User: The target is the bacterial tRNA threonylcarbamoyladenosine biosynthesis protein TsaE.

Target sequence: MATFISHSPAETELLGERWGRDATRGLVIALSGDLGAGKTQLVKGVARGLGVTVRVHSPTFTLVNEYGGGRLKLFHLDLYRLETAAQIHSAGIEEFLQPDGVAVIEWAERLEDGGWKMEDGKVRKVRINIISETERRIDYEDFGV

Starting minibinder: QKYGYPLTEKQLKDYYADFEIYFFRHGNDKEGAEEYIRSLLSPEAFEQFKEYFEAAAEEDANR

Here is the predicted structure of the unmutated complex.
């Protein structure tokens, strides 16, 4: 278990950038945390660290965005609006749990509600906690090396 | 009659999720996803869903 204290969106993005530079094929970054915690900012960092030049943004009604152009493909999933296990199962997203690239999943705790065991794959589980207006505590742990 | 009007908040959320799933499963076909949802709802319910959809999508774009 590791902890990073971020004092700004830029610091959160820099952490993501380090993770993107170091990522290997098959890594899933499973993000949890409340709205506004900085999950998308972290995703922007990961994209930058992978060398993705296309602008990463919060998707609208798009469950999965795929970004190329970096040293690995980036799959950005946002499960925010899939609130039930049935909805998660219907989406058929299990292929992104062993991605041909790097997957970053916002609201990833919803996958566990659907019965998927992410620890069997190469996973970085991340929790982002809001400490104050500018501060975030980012706790993370790697599984399935 | 398919589903009546007005839709509850839970129904609106569920139809939004159904839209996202259809969209993903059918090659990111926005028009197809819209028609799929339309086929499940009365005209009045579909208009309510469209208002909800646009507000929710705008909220997501501003995250």
């Amino acid at each position: 278990m590791a902890t990073f204290i971020s004092h700004s969106p830029a610091e959160t993005e820099l952490l993501g950038e380090r993770w993107g530079r170091d990522a290997t094929r098959g890594l899933v970054i499973a993000l949890s945390g409340d709205l506004g915690a900085g999950k998308t900012q972290l995703v922007k960092g990961v994209a930058r660290g992978l060398g993705v030049t296309v602008r990463v943004h919060s998707p609208t009604f798009t469950l999965v965005n795929e970004y190329g152009g970096g040293r690995l493909k980036l799959f950005h999933l946002d499960l925010y609006r899939l609130e039930t296990a049935a909805q998660i199962h219907s989406a058929g997203i299990e292929e992104f749990l062993q991605p041909d690239g790097v997957a970053v999943i916002e609201w990833a705790e919803r996958l566990e509600d659907g019965g998927w065991k992410m620890e069997d794959g190469k996973v970085r589980k991340v929790r982002i906690n809001i400490i104050s207006e500018t501060e975030r505590r980012i706790d993370y742990e790697d599984f399935g090396v | 009659q398919k589903y009546g009007y007005p839709l509850t908040e839970k129904q609106l959320k569920d139809y939004y999720a159904d839209f996202e799933i259809y969209f993903f499963r059918h090659g990111n076909d926005k028009e197809g996803a819209e028609e799929y949802i339309r086929s499940l709802l009365s005209p009045e319910a579909f208009e309510q869903f469209k208002e909800y959809f646009e507000a929710a999508a705008e909220e997501d774009a501003n995250r």

Model: Every structure and binding outcome here is predicted rather than measured.

User: Binder residue A56, in helix 3, just grazes the target's R81. Where does A56→E land relative to the starting design?

Model: On par, by prediction, so the start remains the current lead. The binder's E56 and E20 both gain salt bridges to R81, while its E59 loses one. The arginine seems merely to trade acidic partners.

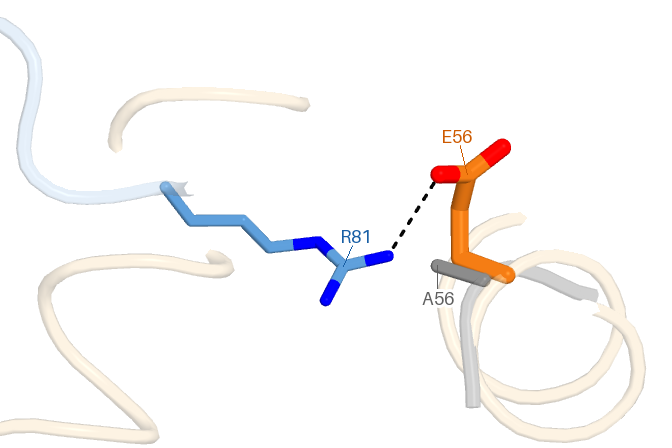
A56→E beside target R81, with the old side chain gray, the new one orange and the target's residues blue. Dashes in these pictures mark polar contacts in a single prediction; a bond that most other predictions lack is treated as absent in the text.

User: Y16, in helix 1, rests against the target's F61 and R81. If we introduce Y16→F, should we expect improvement?

Model: No, expect no meaningful change, and Y16 stays. F16 keeps both contacts, suggesting the hydroxyl matters little. The binder's E20 replaces E59 as R81's salt-bridge partner, and its A17 loses contact with target Q87.

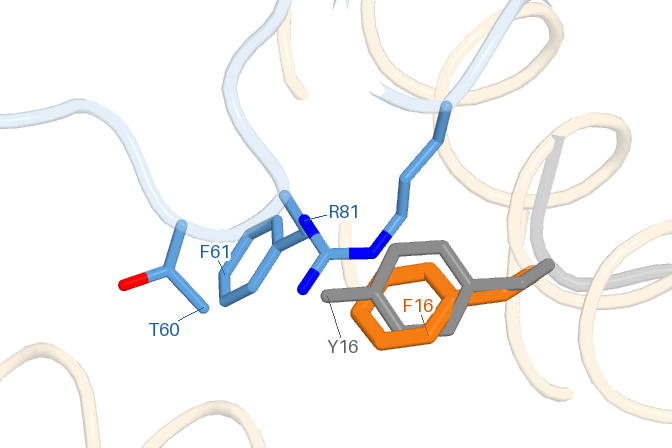
Y16→F with target T60, F61 and R81.

User: D60, in helix 3, touches the target's T60 and forms a salt bridge with its R81. Is D60→W worth it?

Model: Probably not; binding is predicted to fall sharply. The binder can no longer be placed reliably. Tryptophan removes the charge and adds bulk, and either could be responsible.

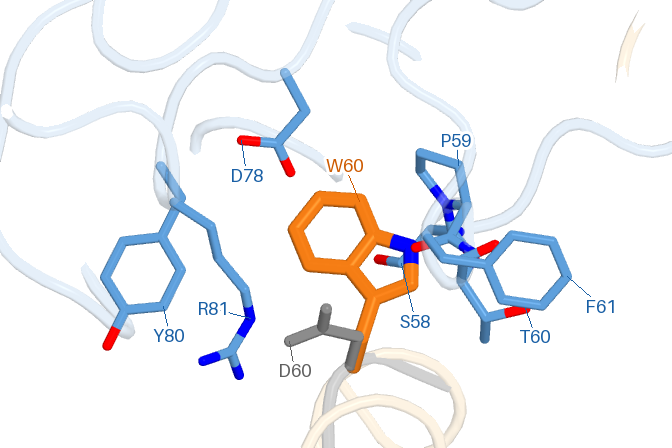
D60→W overlaid on the earlier pose, near target T60, Y80 and R81.

User: Y16 lies against target F61 and R81, while R25, also in helix 1, brushes target S90, A91 and G92. Do Y16→I and R25→S together leave binding intact?

Model: No, they severely impair predicted binding, leaving no dependable model of the complex. Losing the aromatic ring or the arginine's reach might matter, but the two effects cannot be separated.

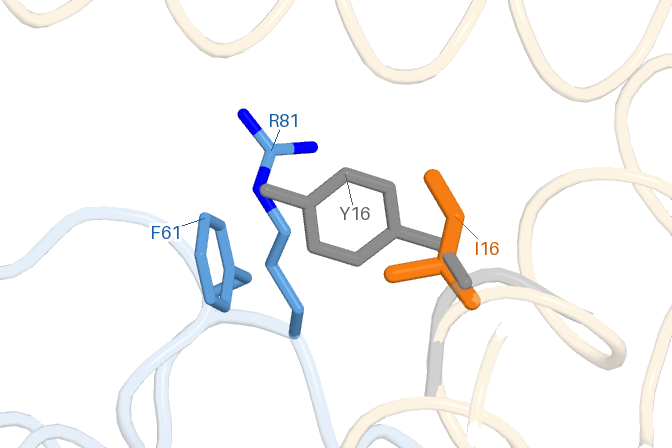
Y16→I overlaid on the earlier pose, with target F61 and R81.

User: K13, in helix 1, skims target E83, and D60 pairs with target R81. What happens when the binder carries K13→N and D60→V?

Model: Predicted binding deteriorates greatly, and the binder's position becomes uncertain. Valine, like tryptophan, cannot form the salt bridge, which hints that the acid matters, though K13→N may contribute.

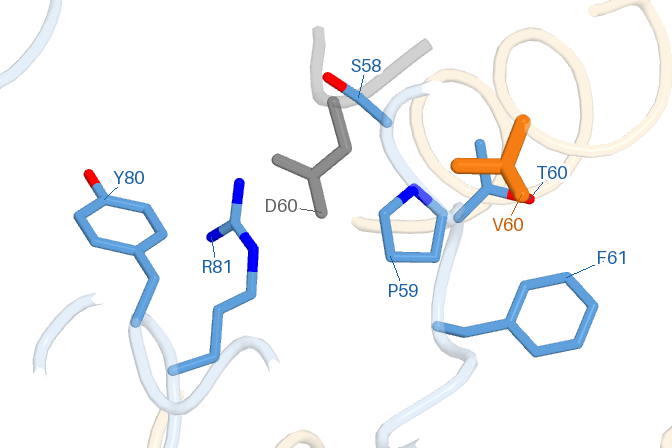
D60→V overlaid on the earlier pose, near target T60, F61 and R81.

User: D14, in helix 1, hydrogen-bonds to target Q87, and K30, in helix 2, leans on target F61. Where does D14→G with K30→T land relative to the current lead?

Model: Below it in the predictions, with no trustworthy new contacts to read. Glycine gives up the side-chain hydrogen bond and may loosen the helix, while threonine has less reach than lysine. Either could explain the decline.

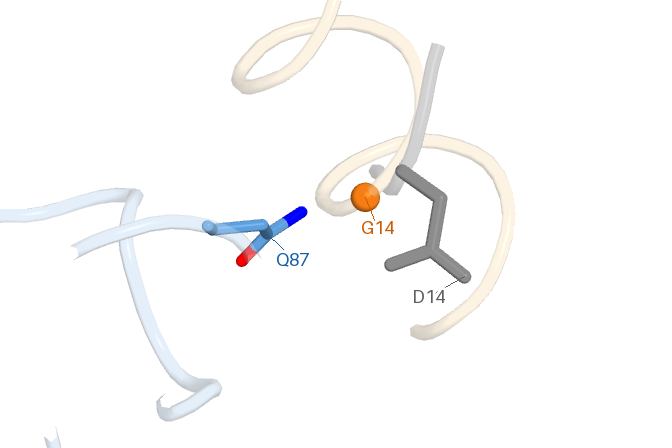
D14→G with target Q87.

User: F24, in helix 1, nestles against the target's L63, V64 and F96. Should we expect F24→L to improve the binder?

Model: No, expect a steep decline. No convincing bound arrangement emerges. Leucine is still hydrophobic, so this nonpolar patch probably needs the size or flat face of the ring.

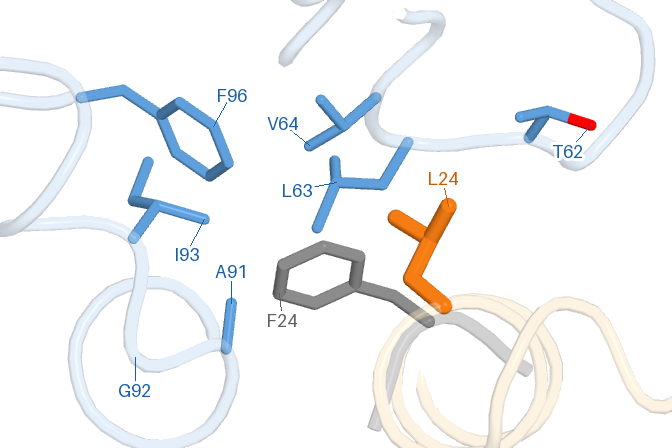
F24→L overlaid on the earlier pose, near target L63, V64, I93 and F96.

User: I21, on the same helix, contacts target Q87, S90 and A91. I'm thinking about I21→L. Worth it?

Model: Probably not; a large loss of binding is predicted, and the docking is unreliable. The two side chains are the same size, so the fit likely depends on isoleucine's branching near the backbone.

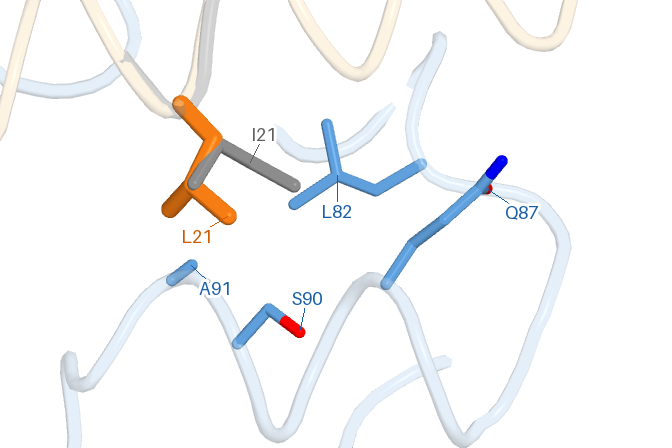
I21→L overlaid on the earlier pose, with target L82, Q87, S90 and A91.

User: Neither Y15 in helix 1 nor K50 in helix 3 touches the target consistently. Do Y15→F and K50→M leave binding intact?

Model: Yes, and they improve predicted binding, so this design becomes the current lead. Neither new residue makes steady contact with the target, so the contacts don't explain the gain, and neither substitution can be credited alone.

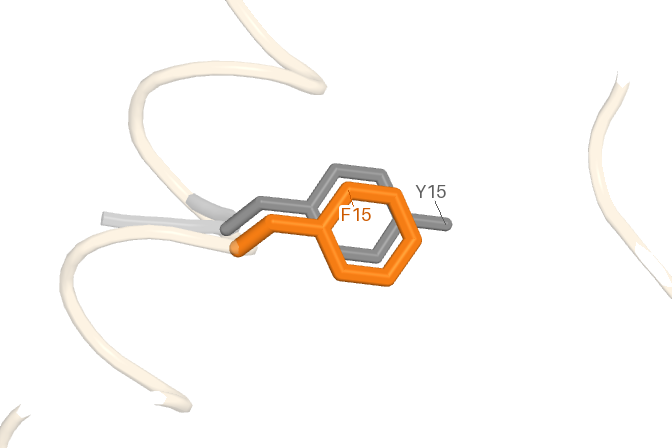
Y15→F, with no target residue near enough to draw.

User: In the current lead, R25 hydrogen-bonds to the backbone of target G92. What happens to binding with R25→L?

Model: It is predicted to deteriorate, so R25 stays. Leucine only grazes target S90 and A91, although the binder's R63 gains a contact with target L35. A long polar side chain may suit this spot better because it can reach the target's backbone.

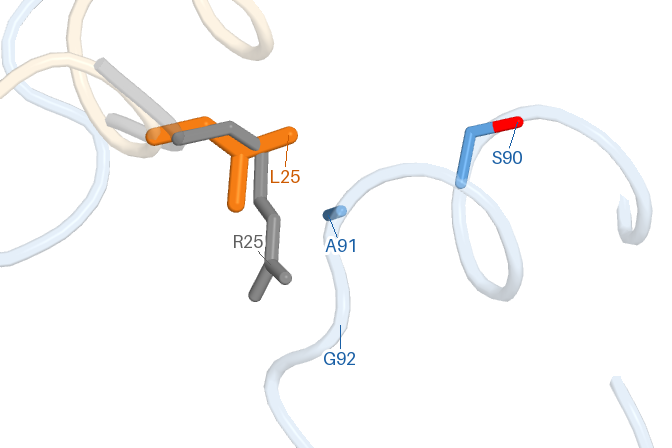
R25→L with target S90, A91 and G92.

User: E20, in helix 1, sits against target F61. Where does E20→L land relative to the current lead?

Model: Above it, by prediction, and it is carried forward. L20 contacts both F61 and R81 of the target, and a nonpolar side chain plausibly suits the ring and the arginine's hydrocarbon stem. Meanwhile, binder R25 shifts its hydrogen bond to the backbone of target A91, and binder Y16 and D60 lose touch with target F61 and T60, respectively.

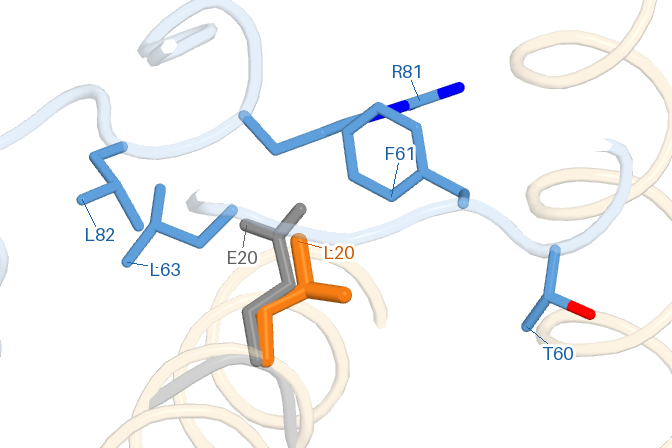
E20→L near target F61, L63 and R81.

User: D14 hydrogen-bonds to target Q87, and R25 now touches target A91 and bonds to its backbone. If we introduce D14→Y and R25→V, should we expect improvement?

Model: No, expect a large decline. Y14 lies against target T84 and Q87, and V25 still touches A91, but both hydrogen bonds disappear. Simple packing seems a poor replacement, though each substitution's share is unknown.

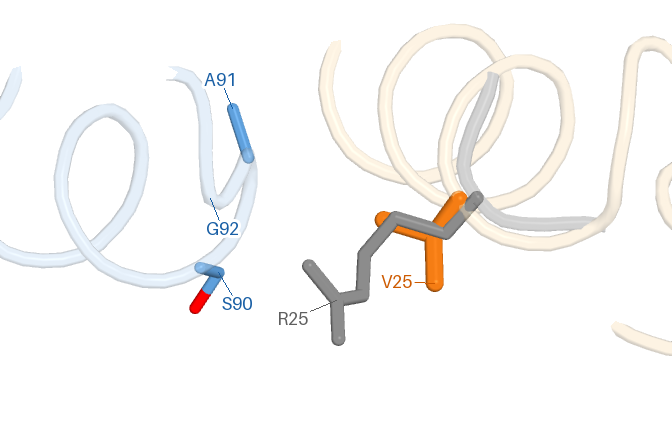
R25→V with target S90, A91 and G92.

User: F49, in helix 3, has no lasting contact with the target. Is F49→Y worth it?

Model: Probably, yes. A gain in binding is predicted, making this the current lead. Y49 has no lasting contact either, but binder D60 and R63 now touch target T60, with R63 also hydrogen-bonding to it. The effect may be indirect, through the seating of the binder's C-terminal end.

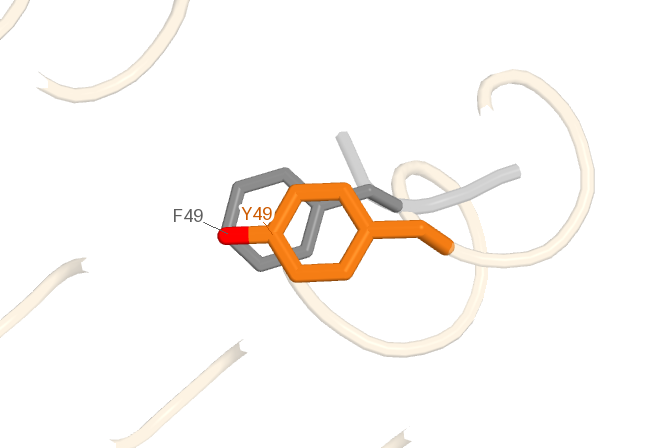
F49→Y, with no target residue within drawing range.

User: I21 now fits against target L82, Q87, S90 and A91. Does I21→N leave binding intact?

Model: No, it is predicted to impair binding badly, with no well-defined complex. A polar amide probably suits this snug site poorly. Together with the leucine result, this suggests that both shape and hydrophobicity count.

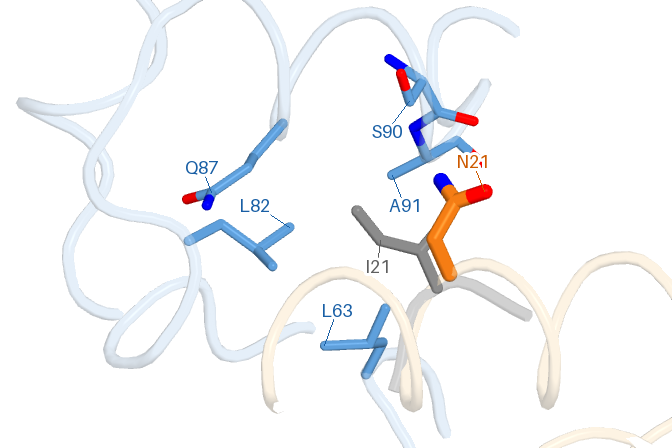
I21→N overlaid on the earlier pose, near target L82, Q87, S90 and A91.

User: R63, the binder's last residue, hydrogen-bonds to target T60 and forms a salt bridge with target D78. What happens with R63→G?

Model: Predicted binding drops a long way. Glycine loses those interactions and only brushes target T40. Binder D60 also parts from T60, while binder K30 gains contact with target F61. The arginine likely anchors this end of the chain.

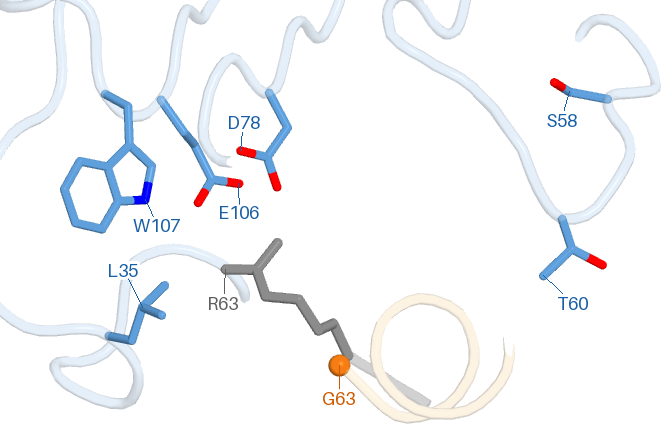
R63→G near target S58, T60 and D78.

User: E59, in helix 3, forms a salt bridge with target R81. Where does E59→W land?

Model: Below the current lead in predicted binding. W59 meets target Y80, which apparently doesn't repay the lost charge pair. The earlier designs that lose this bridge without cost have another glutamate taking over.

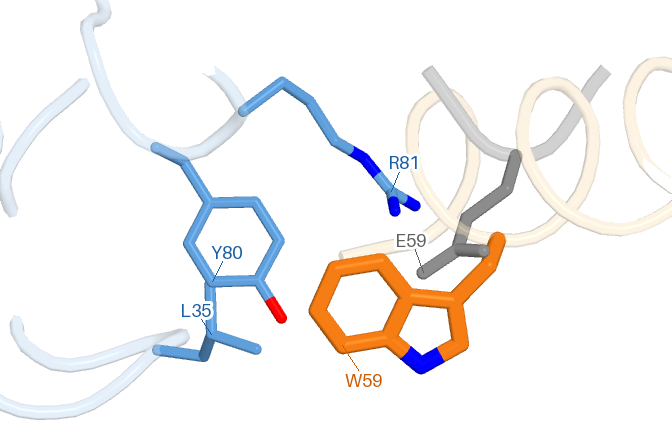
E59→W with target L35, Y80 and R81.

User: D60 pairs with target R81, R63 pairs with target D78, and both touch target T60. Should we expect D60→L with R63→M to improve the binder?

Model: No, expect a severe decline, with the binder's placement left in doubt. Neither nonpolar replacement can form a salt bridge, a likely cause that fits the other results at both positions.

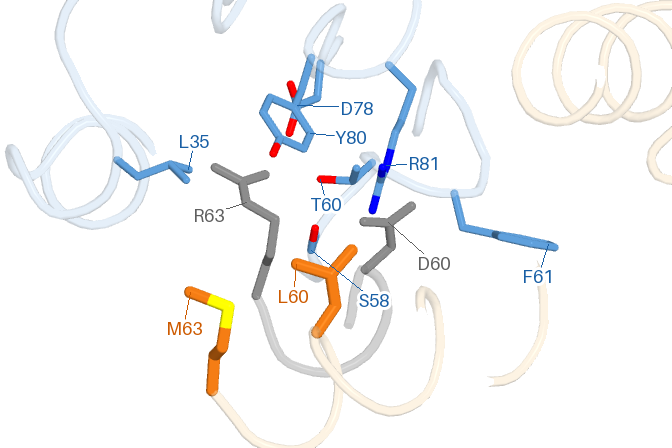
D60→L and R63→M overlaid on the earlier pose, near target T60, D78 and R81.

User: Which design is best overall, and what does this target want from a binder?

Model: The best carries Y15→F, E20→L, F49→Y and K50→M. It is predicted to bind far better than the start, with a confidently modelled interface.

Final sequence: QKYGYPLTEKQLKDFYADFLIYFFRHGNDKEGAEEYIRSLLSPEAFEQYMEYFEAAAEEDANR

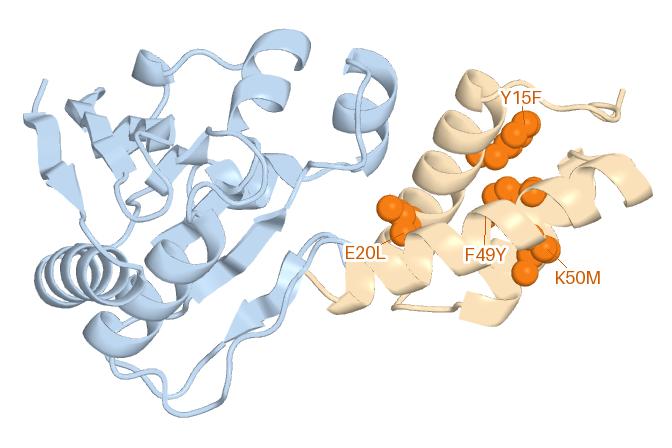
The final complex, with the target pale blue, the binder pale orange and side chains that differ from the start as orange spheres.

The predictions favor a hydrophobic face on binder helix 1: leucine at 20 against target F61, L63 and R81, isoleucine at 21 against target L82, Q87, S90 and A91, and phenylalanine at 24 against target L63, V64, I93 and F96. The binder's F19, F23, F53 and A57 also surround target F61, and position 16 accepts tyrosine or phenylalanine.

Around that face, they favor polar partners: acids at 59 and 60 for target R81, and arginine at 63 for target D78 and T60. Arginine suits position 25, beside target A91. Aspartate at 14 appears useful for target Q87, although it changes only in paired substitutions. Away from direct contact, they favor Y49 and the combination of F15 and M50.

They argue against reshaping I21 or making it polar, shrinking F24, and trading the binder's salt-bridging side chains for nonpolar ones or glycine.